Q: The target is thioredoxin from Cystobacterineae: MAGDVIELGDAEFQREVLESNEPVLVDFTATWCPPCRVLAPVIDSLAAEYKGRMKMAKLNVDDHPRTPEQYGIRAMPTLLFFKGGKVVKQVVGAVPRAKLEEAVRQVL

The starting antibody Fv, numbered sequentially along each chain, is: VH: QVQLVESGGGVVQPGRSLRLSCAASGFSISDGYMHWVRQAPGKGLEWVAVMSGSEGNTDYVDSVKGRFTISRDNSKNTLYLQMNRLRAEDTAVYYCARIPRYYYIFPGGGPGAPKAVWGQGTTVTVSS VL: DIQMTQSPSSLSASVGDRVTITCRASQGIRDRLGWYQQKPGKAPKRLIYAASILDSGVPSRFSGSGSGTEFTLTISSVQPEDFVTYYCLQYYSSRVTFGGGTKVEIK

Folding the sequences together gives this model.
């Protein structure tokens, strides 16, 4: 139980993200990604804080390449915010918590 | 520093087998895509095989399917290429390589990539 | 597989010349294109990734452009150490593929 962040693959994306009744933040991440490691605890903290209001998920692009290709992901980390099955916001890079939380609030 | 070192090449007769090794240092081979690439004498670069990161999925160029097997030993941080039923056409320098598919955006903004890392190569000669 | 057609296969240039090498992909690969340099007897060295981003330590005379299916490597003023072989590489697919190479020769 690695906190409240859902691990996704290509197979789960439709159900867990596009069909979600909550807004969803998806962290597109990779194992060889130092800035992803900097961002990960921030996402964990926000997932706990916003439980029930925003679902937070991560997808490893090396293991699940179809979804990142579909959404044109080329840089790590990339955060996509989904609402009603559509991308409504994008944040690229390991940004400070305050900037990420501002983005979360804008989507809610 | 990141480094890849190949070994195991040699001169063998057609139909025989060799196993190549690629020892990695400065990074974990299980954290992303690792490749074997070969270069026949006087020729260009040809991709041979890939192994993906944590799940270890594999793929091969058609000419080696069923004959070559890519594998790894994570405890030794070493990639392998088992080459069976070798043919004269397999004569080449064999490189192992880390070929990153994505670049990073670091705190403060600029892009950076994981290093593309290649070994010095190991020579395989298949002749009678 | 994605075929990479690289041209020319060789070219001659004098020091200071502008050199242009092209690659065409058999299908769209977005910006997932790298340019590599290979000196005789050595492993390939990446110069450019994401079609246009210079790798660390690569001189600014090298530049890359293109997306989709058409890509160009340019050396704005060729130096003596640049008379070597160049390859493009698509890494859009995990089954990566190389262009046929371009040998840049001194005139």
């Amino acid at each position: 139980m690695a906190g409240d962040v859902i691990e996704l693959g290509d197979a789960e994306f439709q159900r867990e993200v596009l069909e979600s009744n909550e807004p969803v933040l998806v962290d597109f991440t990779a194992t060889w990604c130092p800035p992803c490691r900097v961002l990960a605890p921030v996402i964990d903290s926000l997932a706990a804080e916003y439980k029930g209001r925003m679902k937070m998920a991560k997808l490893n692009v090396d293991d699940h390449p179809r979804t990142p290709e579909q959404y044109g992901i080329r840089a790590m980390p990339t955060l996509l915010f989904f609402k009603g099955g559509k991308v409504v916001k994008q944040v690229v890079g390991a940004v400070p918590r305050a900037k990420l939380e501002e983005a979360v609030r804008q989507v809610l | 520093q990141v480094q890849l070192v190949e070994s195991g090449g040699g001169v063998v007769q057609p139909g025989r087998s060799l196993r190549l090794s690629c020892a990695a240092s400065g990074f974990s081979i299980s954290d992303g895509y690792m490749h074997w690439v070969r270069q026949a004498p006087g020729k260009g670069l040809e991709w041979v095989a890939v192994m993906s990161g944590s799940e270890g999925n594999t793929d091969y160029v058609d000419s080696v399917k069923g004959r070559f097997t890519i594998s790894r030993d994570n405890s030794k941080n070493t990639l392998y290429l088992q080459m069976n039923r070798l043919r004269a056409e397999d004569t080449a320098v064999y490189y192992c390589a880390r070929i990153p598919r994505y670049y990073y955006i670091f705190p403060g903004g600029g892009p950076g990539a994981p290093k593309a890392v290649w070994g010095q190569g190991t020579t395989v000669t298949v002749s009678s | 597989d994605i075929q990479m057609t690289q041209s020319p296969s060789s070219l001659s240039a004098s020091v200071g010349d502008r050199v242009t090498i092209t690659c065409r992909a058999s299908q769209g690969i977005r910006d997932r294109l790298g340019w590599y340099q290979q000196k005789p007897g050595k492993a390939p060295k990446r110069l450019i990734y994401a079609a246009s981003i210079l790798d660390s330590g690569v001189p600014s005379r090298f530049s890359g452009s293109g997306s989709g299916t058409e890509f160009t490597l340019t050396i704005s003023s060729v130096q003596p150490e640049d008379f070597v072989t160049y390859y493009c590489l698509q890494y859009y697919s995990s089954r990566v593929t190389f262009g046929g190479g371009t040998k840049v020769e001194i005139k």

A: Every structure and every effect on binding here is computed from modelled interfaces, not measured.

Q: Do phenylalanine in place of heavy Ser54 and leucine in place of heavy Arg98 confer improved recognition of the target?

A: No; predicted recognition is about the same, so the starting design remains the baseline. Ser54 hydrogen-bonds to target Asp63, and Phe54 still does through its backbone. Leu98 rests against target Trp32 as the arginine did. Both contacts survive in some form, which may be why little changes.

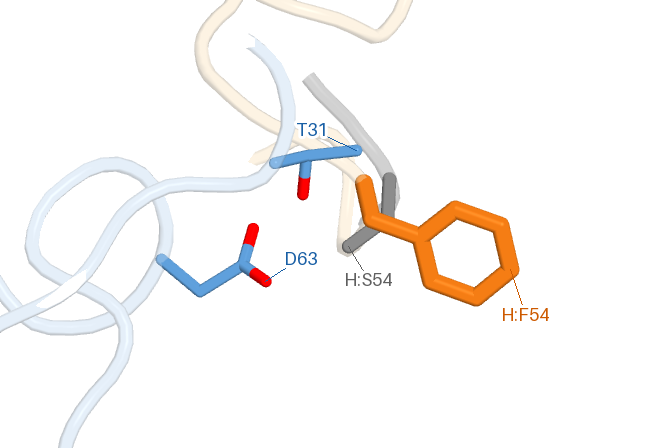
Phenylalanine in place of heavy Ser54 near target Thr31 and Asp63, with the old side chain gray, the new one orange and target residues blue. Dashes in these pictures mark polar contacts in a single prediction; a bond that most other predictions lack is treated as absent in the text.

Q: Would you keep or drop a variant with tyrosine in place of light Arg30 and lysine in place of light Tyr92?

A: Keep it; predicted binding improves, and it becomes the baseline. Both old residues hydrogen-bond to target Glu69, Arg30 to its backbone. Tyr30 instead lies against target Gly72, while Lys92 only grazes Glu69, though its charge suits that acid. The heavy chain also gains hydrogen bonds along target Val61 to Asp63. Neither substitution can be credited alone.

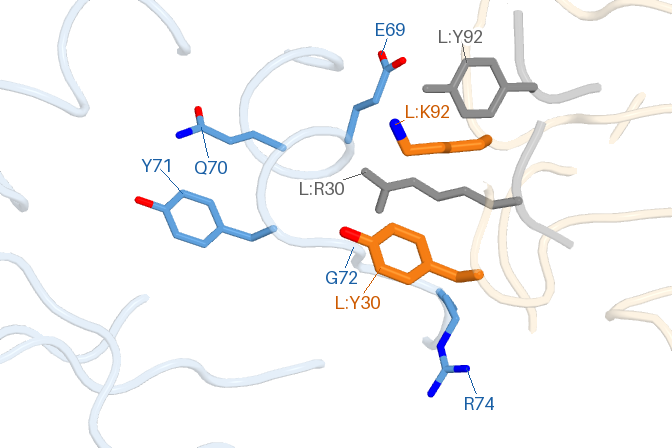
Tyrosine in place of light Arg30 and lysine in place of light Tyr92, with target Glu69, Gly72 and Arg74.

Q: Tell me whether affinity is gained or lost with asparagine in place of heavy Gly53 and phenylalanine in place of heavy Tyr104.

A: It is predicted to be lost, so the baseline stands. Phe104 keeps the ring's contacts with target Trp32 to Pro35 and Met76, but has no hydroxyl to bond to the Trp32 backbone. Asn53 bonds to target Thr31 but gives up the glycine's backbone bond to Asp62, and neighbouring backbone bonds to Asp63 go too. Either substitution could be responsible.

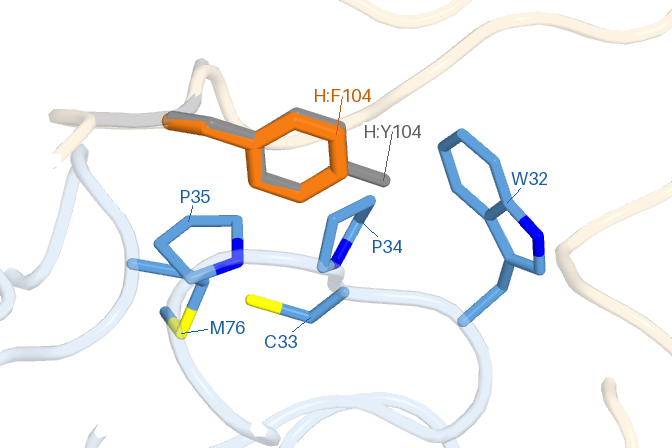
Phenylalanine in place of heavy Tyr104, with target Trp32, Cys33, Pro34, Pro35 and Met76.

Q: Are methionine in place of heavy Tyr102 and leucine in place of light Arg32 expected to increase affinity?

A: No; a large decrease is expected, and both are dropped. In the baseline, Tyr102 sits against target Val61, Ile73, Arg74 and Met76, while Arg32 bonds to the Ile73 backbone and touches Arg74. The variant cannot be placed reliably on the target, so its contacts are unknown. A flexible methionine may replace the broad ring poorly, but the leucine could also contribute.

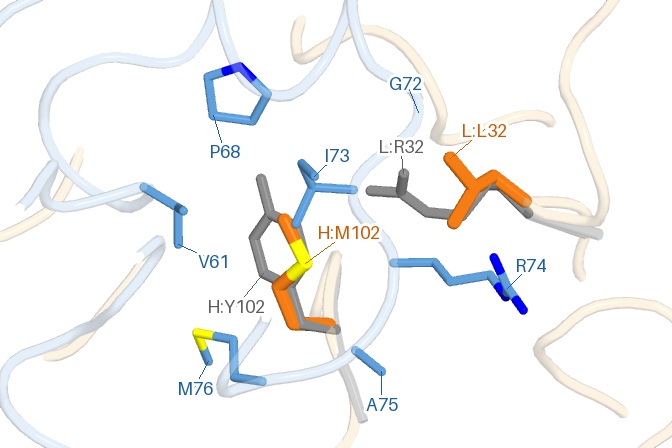
Methionine in place of heavy Tyr102 and leucine in place of light Arg32, with target Val61, Ile73, Arg74 and Met76.

Q: Does serine in place of light Arg32 confer improved recognition?

A: Yes, predicted recognition improves, and this is the new baseline. The bond to the target's Ile73 backbone disappears and Ser32 scarcely reaches Arg74, but light Tyr30 now settles against Arg74. Removing a bulky positive residue beside the target's arginine plausibly helps. It also suggests that losing Arg32 was not in itself the previous trial's problem.

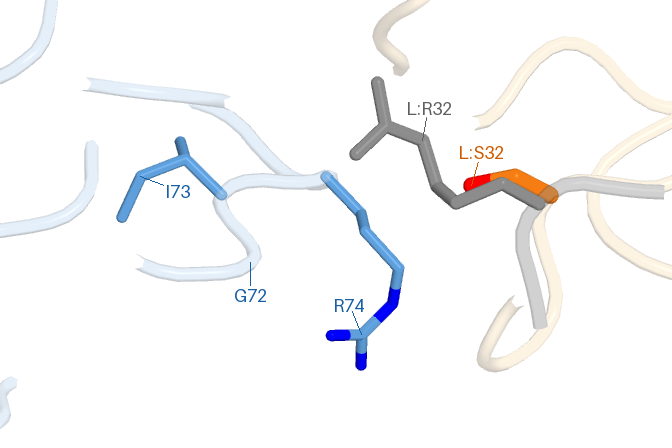
Serine in place of light Arg32, with target Gly72, Ile73 and Arg74.

Q: Would you keep or drop lysine in place of heavy Tyr33 together with arginine in place of heavy Tyr102?

A: Drop them; predicted binding suffers badly. Tyr33 bonds to the target's Val61 backbone and touches Asp62 and Pro65, whereas Lys33 holds no stable contact. Arg102 leaves the tyrosine's largely hydrophobic patch for a salt bridge with target Glu69. The binder shifts, and heavy Tyr103 loses its backbone bond to target Arg74. The salt bridge apparently cannot make up for this.

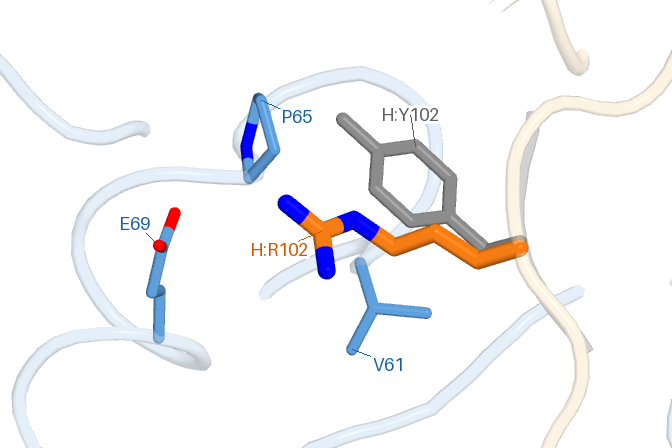
Arginine in place of heavy Tyr102, with target Val61, Pro65 and Glu69 and the old binder laid onto the new pose.

Q: Tell me whether arginine in place of heavy Tyr102 gains or loses affinity when paired with asparagine in place of light Asp31.

A: The pair is predicted to lose a great deal, and the baseline stays. The binder docks differently, with Arg102 merely brushing target Pro65, Glu69 and Arg74. Asp31 forms a salt bridge with Arg74, but neutral Asn31 has no lasting contact. Both the ring's packing and the charge pairing vanish, and their shares cannot be separated.

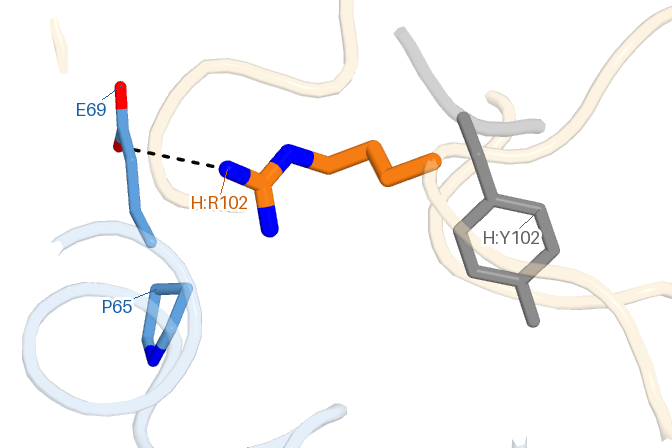
Arginine in place of heavy Tyr102, with target Pro65 and Glu69 and the old binder laid onto the new pose.

Q: Is methionine in place of heavy Pro107 expected to increase affinity?

A: No; little change is expected, so the baseline keeps proline. Pro107 touches target Val38 and Ala94, and methionine retains only Ala94. Heavy Pro114 gains contact with target Trp32 while heavy Tyr104 loses its bond to that residue's backbone, so gains and losses may cancel.

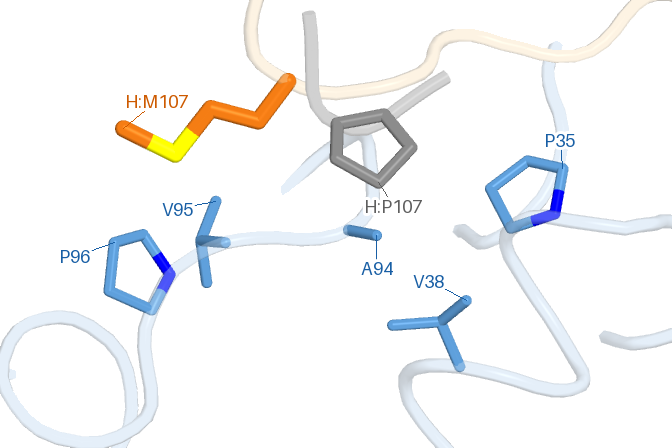
Methionine in place of heavy Pro107, with target Pro35, Val38 and Ala94.

Q: Do glutamate in place of heavy Gly32 and tyrosine in place of light Asp31 confer improved recognition?

A: No, predicted recognition worsens sharply, and neither is kept. No trustworthy bound arrangement emerges, so only the old contacts offer clues. Gly32 lies just within reach of target Asp62, where glutamate would add bulk and a like charge, and tyrosine cannot reproduce Asp31's salt bridge with target Arg74.

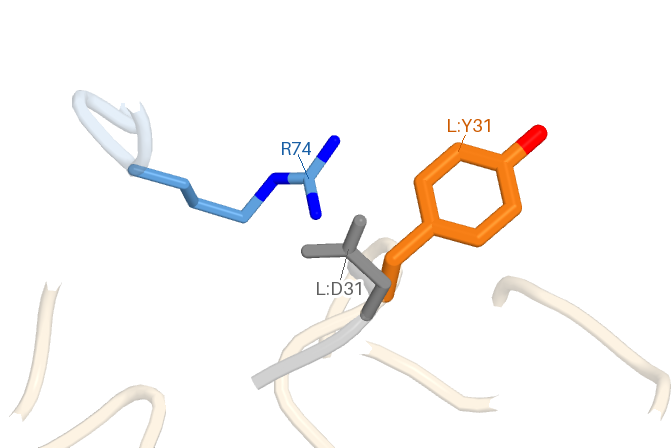
Tyrosine in place of light Asp31, with target Arg74.

Q: Would you keep or drop tryptophan in place of heavy Ser52 with lysine in place of heavy Glu55?

A: Keep them; modelled binding improves, making this the baseline. Ser52 hardly reaches target Asp62, whereas Trp52 packs against it and bonds to its backbone, although heavy Tyr33 and Gly53 lose contacts nearby. Glu55 touches target Asp63 and bonds to His64; Lys55 only skims Asp63. A larger contact surface and one less acid beside the target's aspartates could both help.

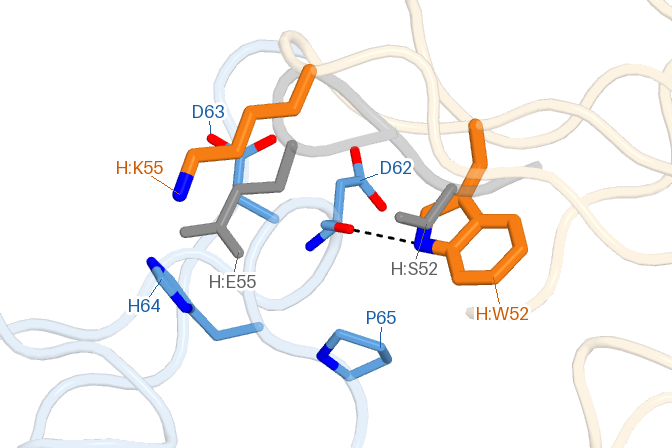
Tryptophan in place of heavy Ser52 and lysine in place of heavy Glu55, with target Asp62, Asp63, His64 and Pro65.

Q: Tell me whether glycine in place of heavy Pro114 gains or loses affinity.

A: It loses predicted affinity, so proline stays. In this baseline Pro114 leans on target Trp32. Glycine has no side chain to do that, and heavy Ser54 also loses its backbone bond to target Asp63. The proline probably supplies both a nonpolar surface and stiffness for the long heavy CDR3 loop.

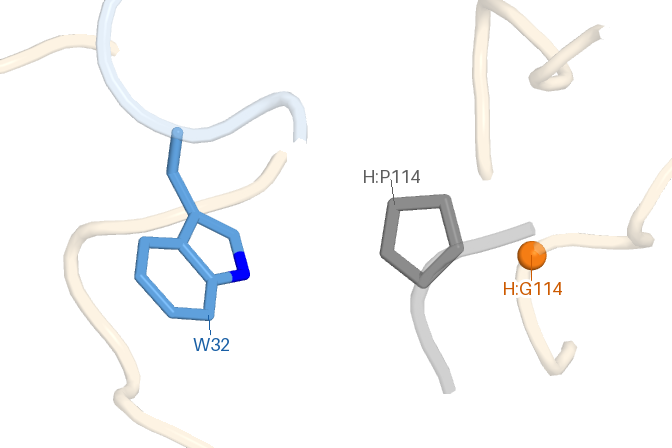
Glycine in place of heavy Pro114, with target Trp32.

Q: Is leucine in place of heavy Pro107 expected to increase affinity?

A: No; about the same affinity is expected, and the baseline is unchanged. Leucine trades proline's contact with target Ala94 for Val95 and Pro96, and heavy Ile105 gains a backbone bond to Ala94. As with methionine, this spot seems to accept a larger nonpolar side chain without rewarding it.

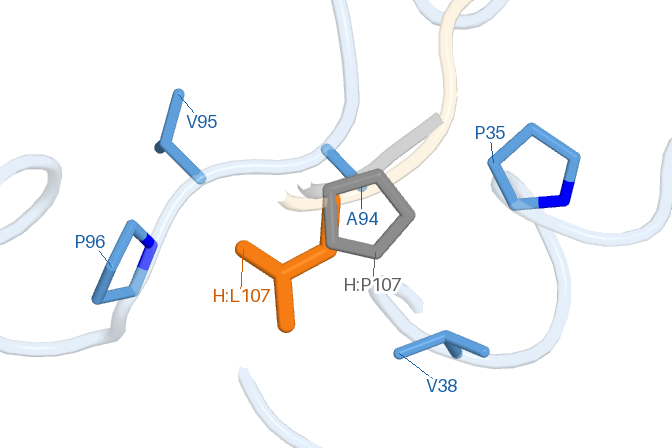
Leucine in place of heavy Pro107, with target Ala94, Val95 and Pro96.

Q: Do threonine in place of light Tyr91 and glycine in place of light Val96 confer improved recognition?

A: Yes, predicted recognition improves, and both enter the baseline. Neither position in light CDR3 contacts the target consistently, before or after, and heavy Asp31 actually loses its packing against target Trp32. The contacts do not explain this gain.

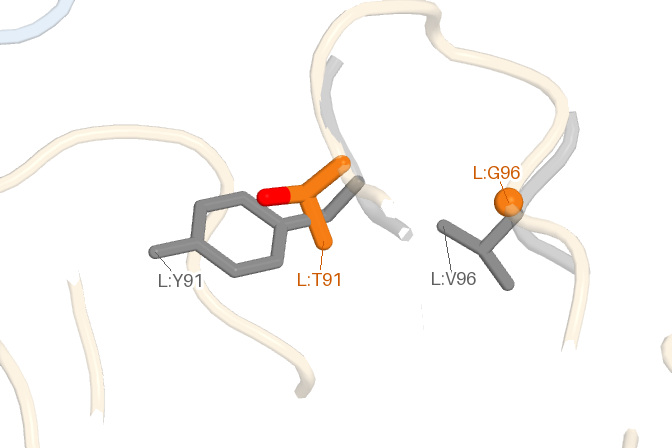
Threonine in place of light Tyr91 and glycine in place of light Val96, with no target residue close enough to draw.

Q: Would you keep or drop lysine in place of heavy Asn57 with threonine in place of heavy Pro107?

A: Drop them; predicted binding falls steeply. Asn57 only fringes target Asp62 and Asp63, while Lys57 bonds to the Asp63 backbone. Thr107 leaves target Ala94 to touch Val92 and bond to the Met76 backbone, and heavy Tyr102 loses target Ile73. The new bonds may come at the price of a rearranged CDR3, though neither substitution is tested alone.

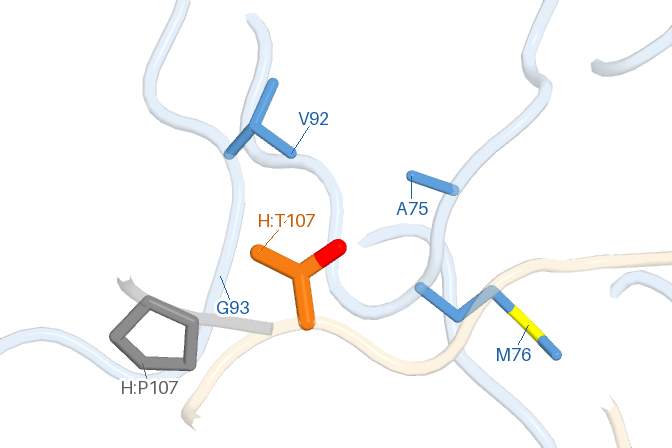
Threonine in place of heavy Pro107, with target Met76 and Val92 and the old binder laid onto the new pose.

Q: Tell me whether affinity is gained or lost with arginine in place of both heavy Tyr33 and heavy Tyr102.

A: A large loss is predicted, so the baseline holds. Tyr33 by now only brushes target Val61 and Asp62, and Arg33 finds no regular partner. Tyr102 spans target Trp32, Val61, Ile73, Arg74 and Met76, whereas Arg102 lies against Arg74, positive beside positive. The binder shifts, again breaking heavy Tyr103's backbone bond to Arg74. Losing the ring at 102 is a likely contributor.

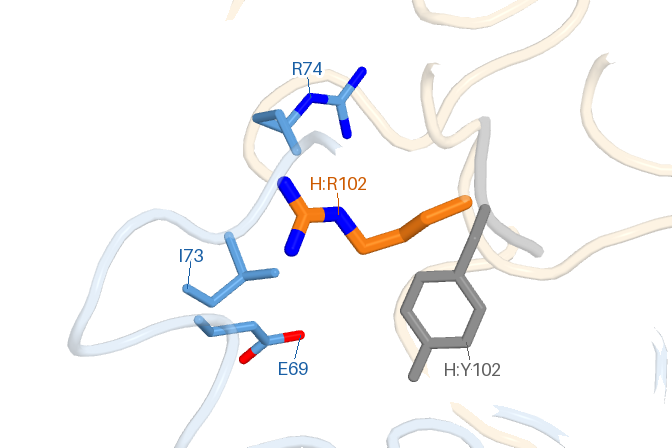
Arginine in place of heavy Tyr102, with target Glu69, Ile73 and Arg74 and the old binder laid onto the new pose.

Q: Are arginine in place of heavy Gly32 and threonine in place of heavy Pro107 expected to increase affinity?

A: No; a large decrease is expected, and both are dropped. Arg32, like the glycine, makes only glancing contact with target Trp32. Thr107 again moves from target Ala94 to bond with the Met76 backbone, touching Val92 and Gly93. The binder slides, heavy Arg101 loses its salt bridge with target Glu69, and heavy Tyr102 loses Trp32 and Val61. Crowding at position 32 or a reshaped CDR3 could be the cause.

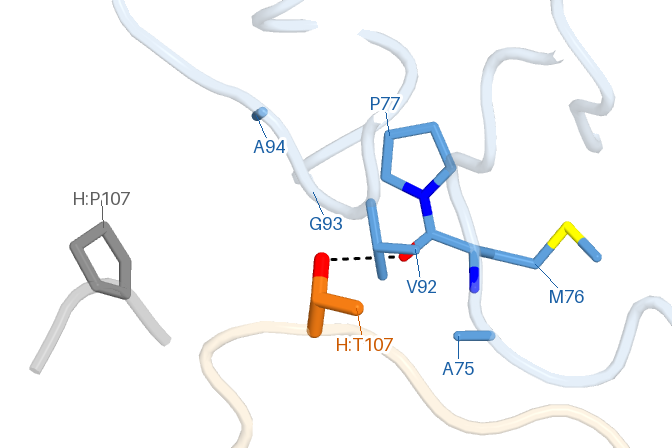
Threonine in place of heavy Pro107, with target Met76, Val92, Gly93 and Ala94 and the old binder laid onto the new pose.

Q: Which design is best overall?

A: The baseline carrying heavy Trp52 and Lys55 with light Tyr30, Ser32, Thr91, Lys92 and Gly96. It is predicted to bind far better than the start, with a confidently modelled interface.

Its sequence is: VH: QVQLVESGGGVVQPGRSLRLSCAASGFSISDGYMHWVRQAPGKGLEWVAVMWGSKGNTDYVDSVKGRFTISRDNSKNTLYLQMNRLRAEDTAVYYCARIPRYYYIFPGGGPGAPKAVWGQGTTVTVSS VL: DIQMTQSPSSLSASVGDRVTITCRASQGIYDSLGWYQQKPGKAPKRLIYAASILDSGVPSRFSGSGSGTEFTLTISSVQPEDFVTYYCLQTKSSRGTFGGGTKVEIK

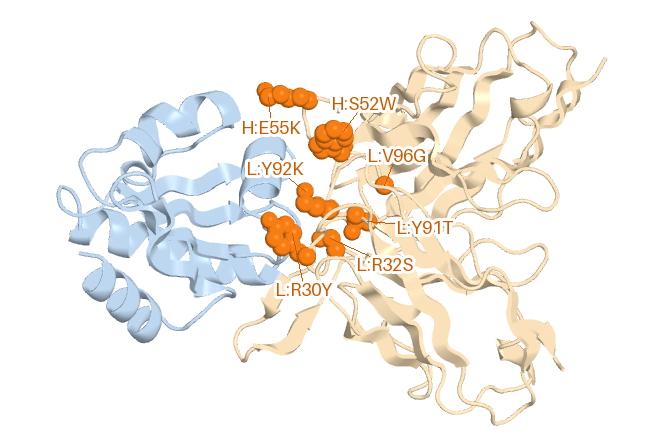
The whole final complex, with the target pale blue, the binder pale orange and side chains that differ from the start as orange spheres.

Q: What does this target want from a binder?

A: The predictions favor an aromatic, nonpolar heavy CDR3 at the centre. Tyr102 covers target Trp32, Val61, Ile73, Arg74 and Met76, while Tyr104 and Phe106 lie against target Pro35. Tyr103 and Ile105 pair their backbones with the target's Arg74 to Met76 stretch. Pro114 supports target Trp32, and position 107 accepts proline, methionine or leucine.

Around that centre, they favor complementary charges. Target Arg74 takes the acid of light Asp31 and the ring of light Tyr30, with a small serine at light 32. Target Glu69 forms salt bridges with heavy Arg101 and light Lys92. Near target Asp62 and Asp63, the favored combination is heavy Trp52, a hydrogen-bonding Ser54 and lysine rather than glutamate at 55.

They disfavor glycine at heavy 114 and arginine at light 32. Replacing heavy Tyr102 or light Asp31, putting a charged residue at heavy 32 or 33, and putting threonine at heavy 107 all accompany large predicted losses, though only ever in paired substitutions. New hydrogen bonds or salt bridges do not appear to pay when they disturb the central loop's fit.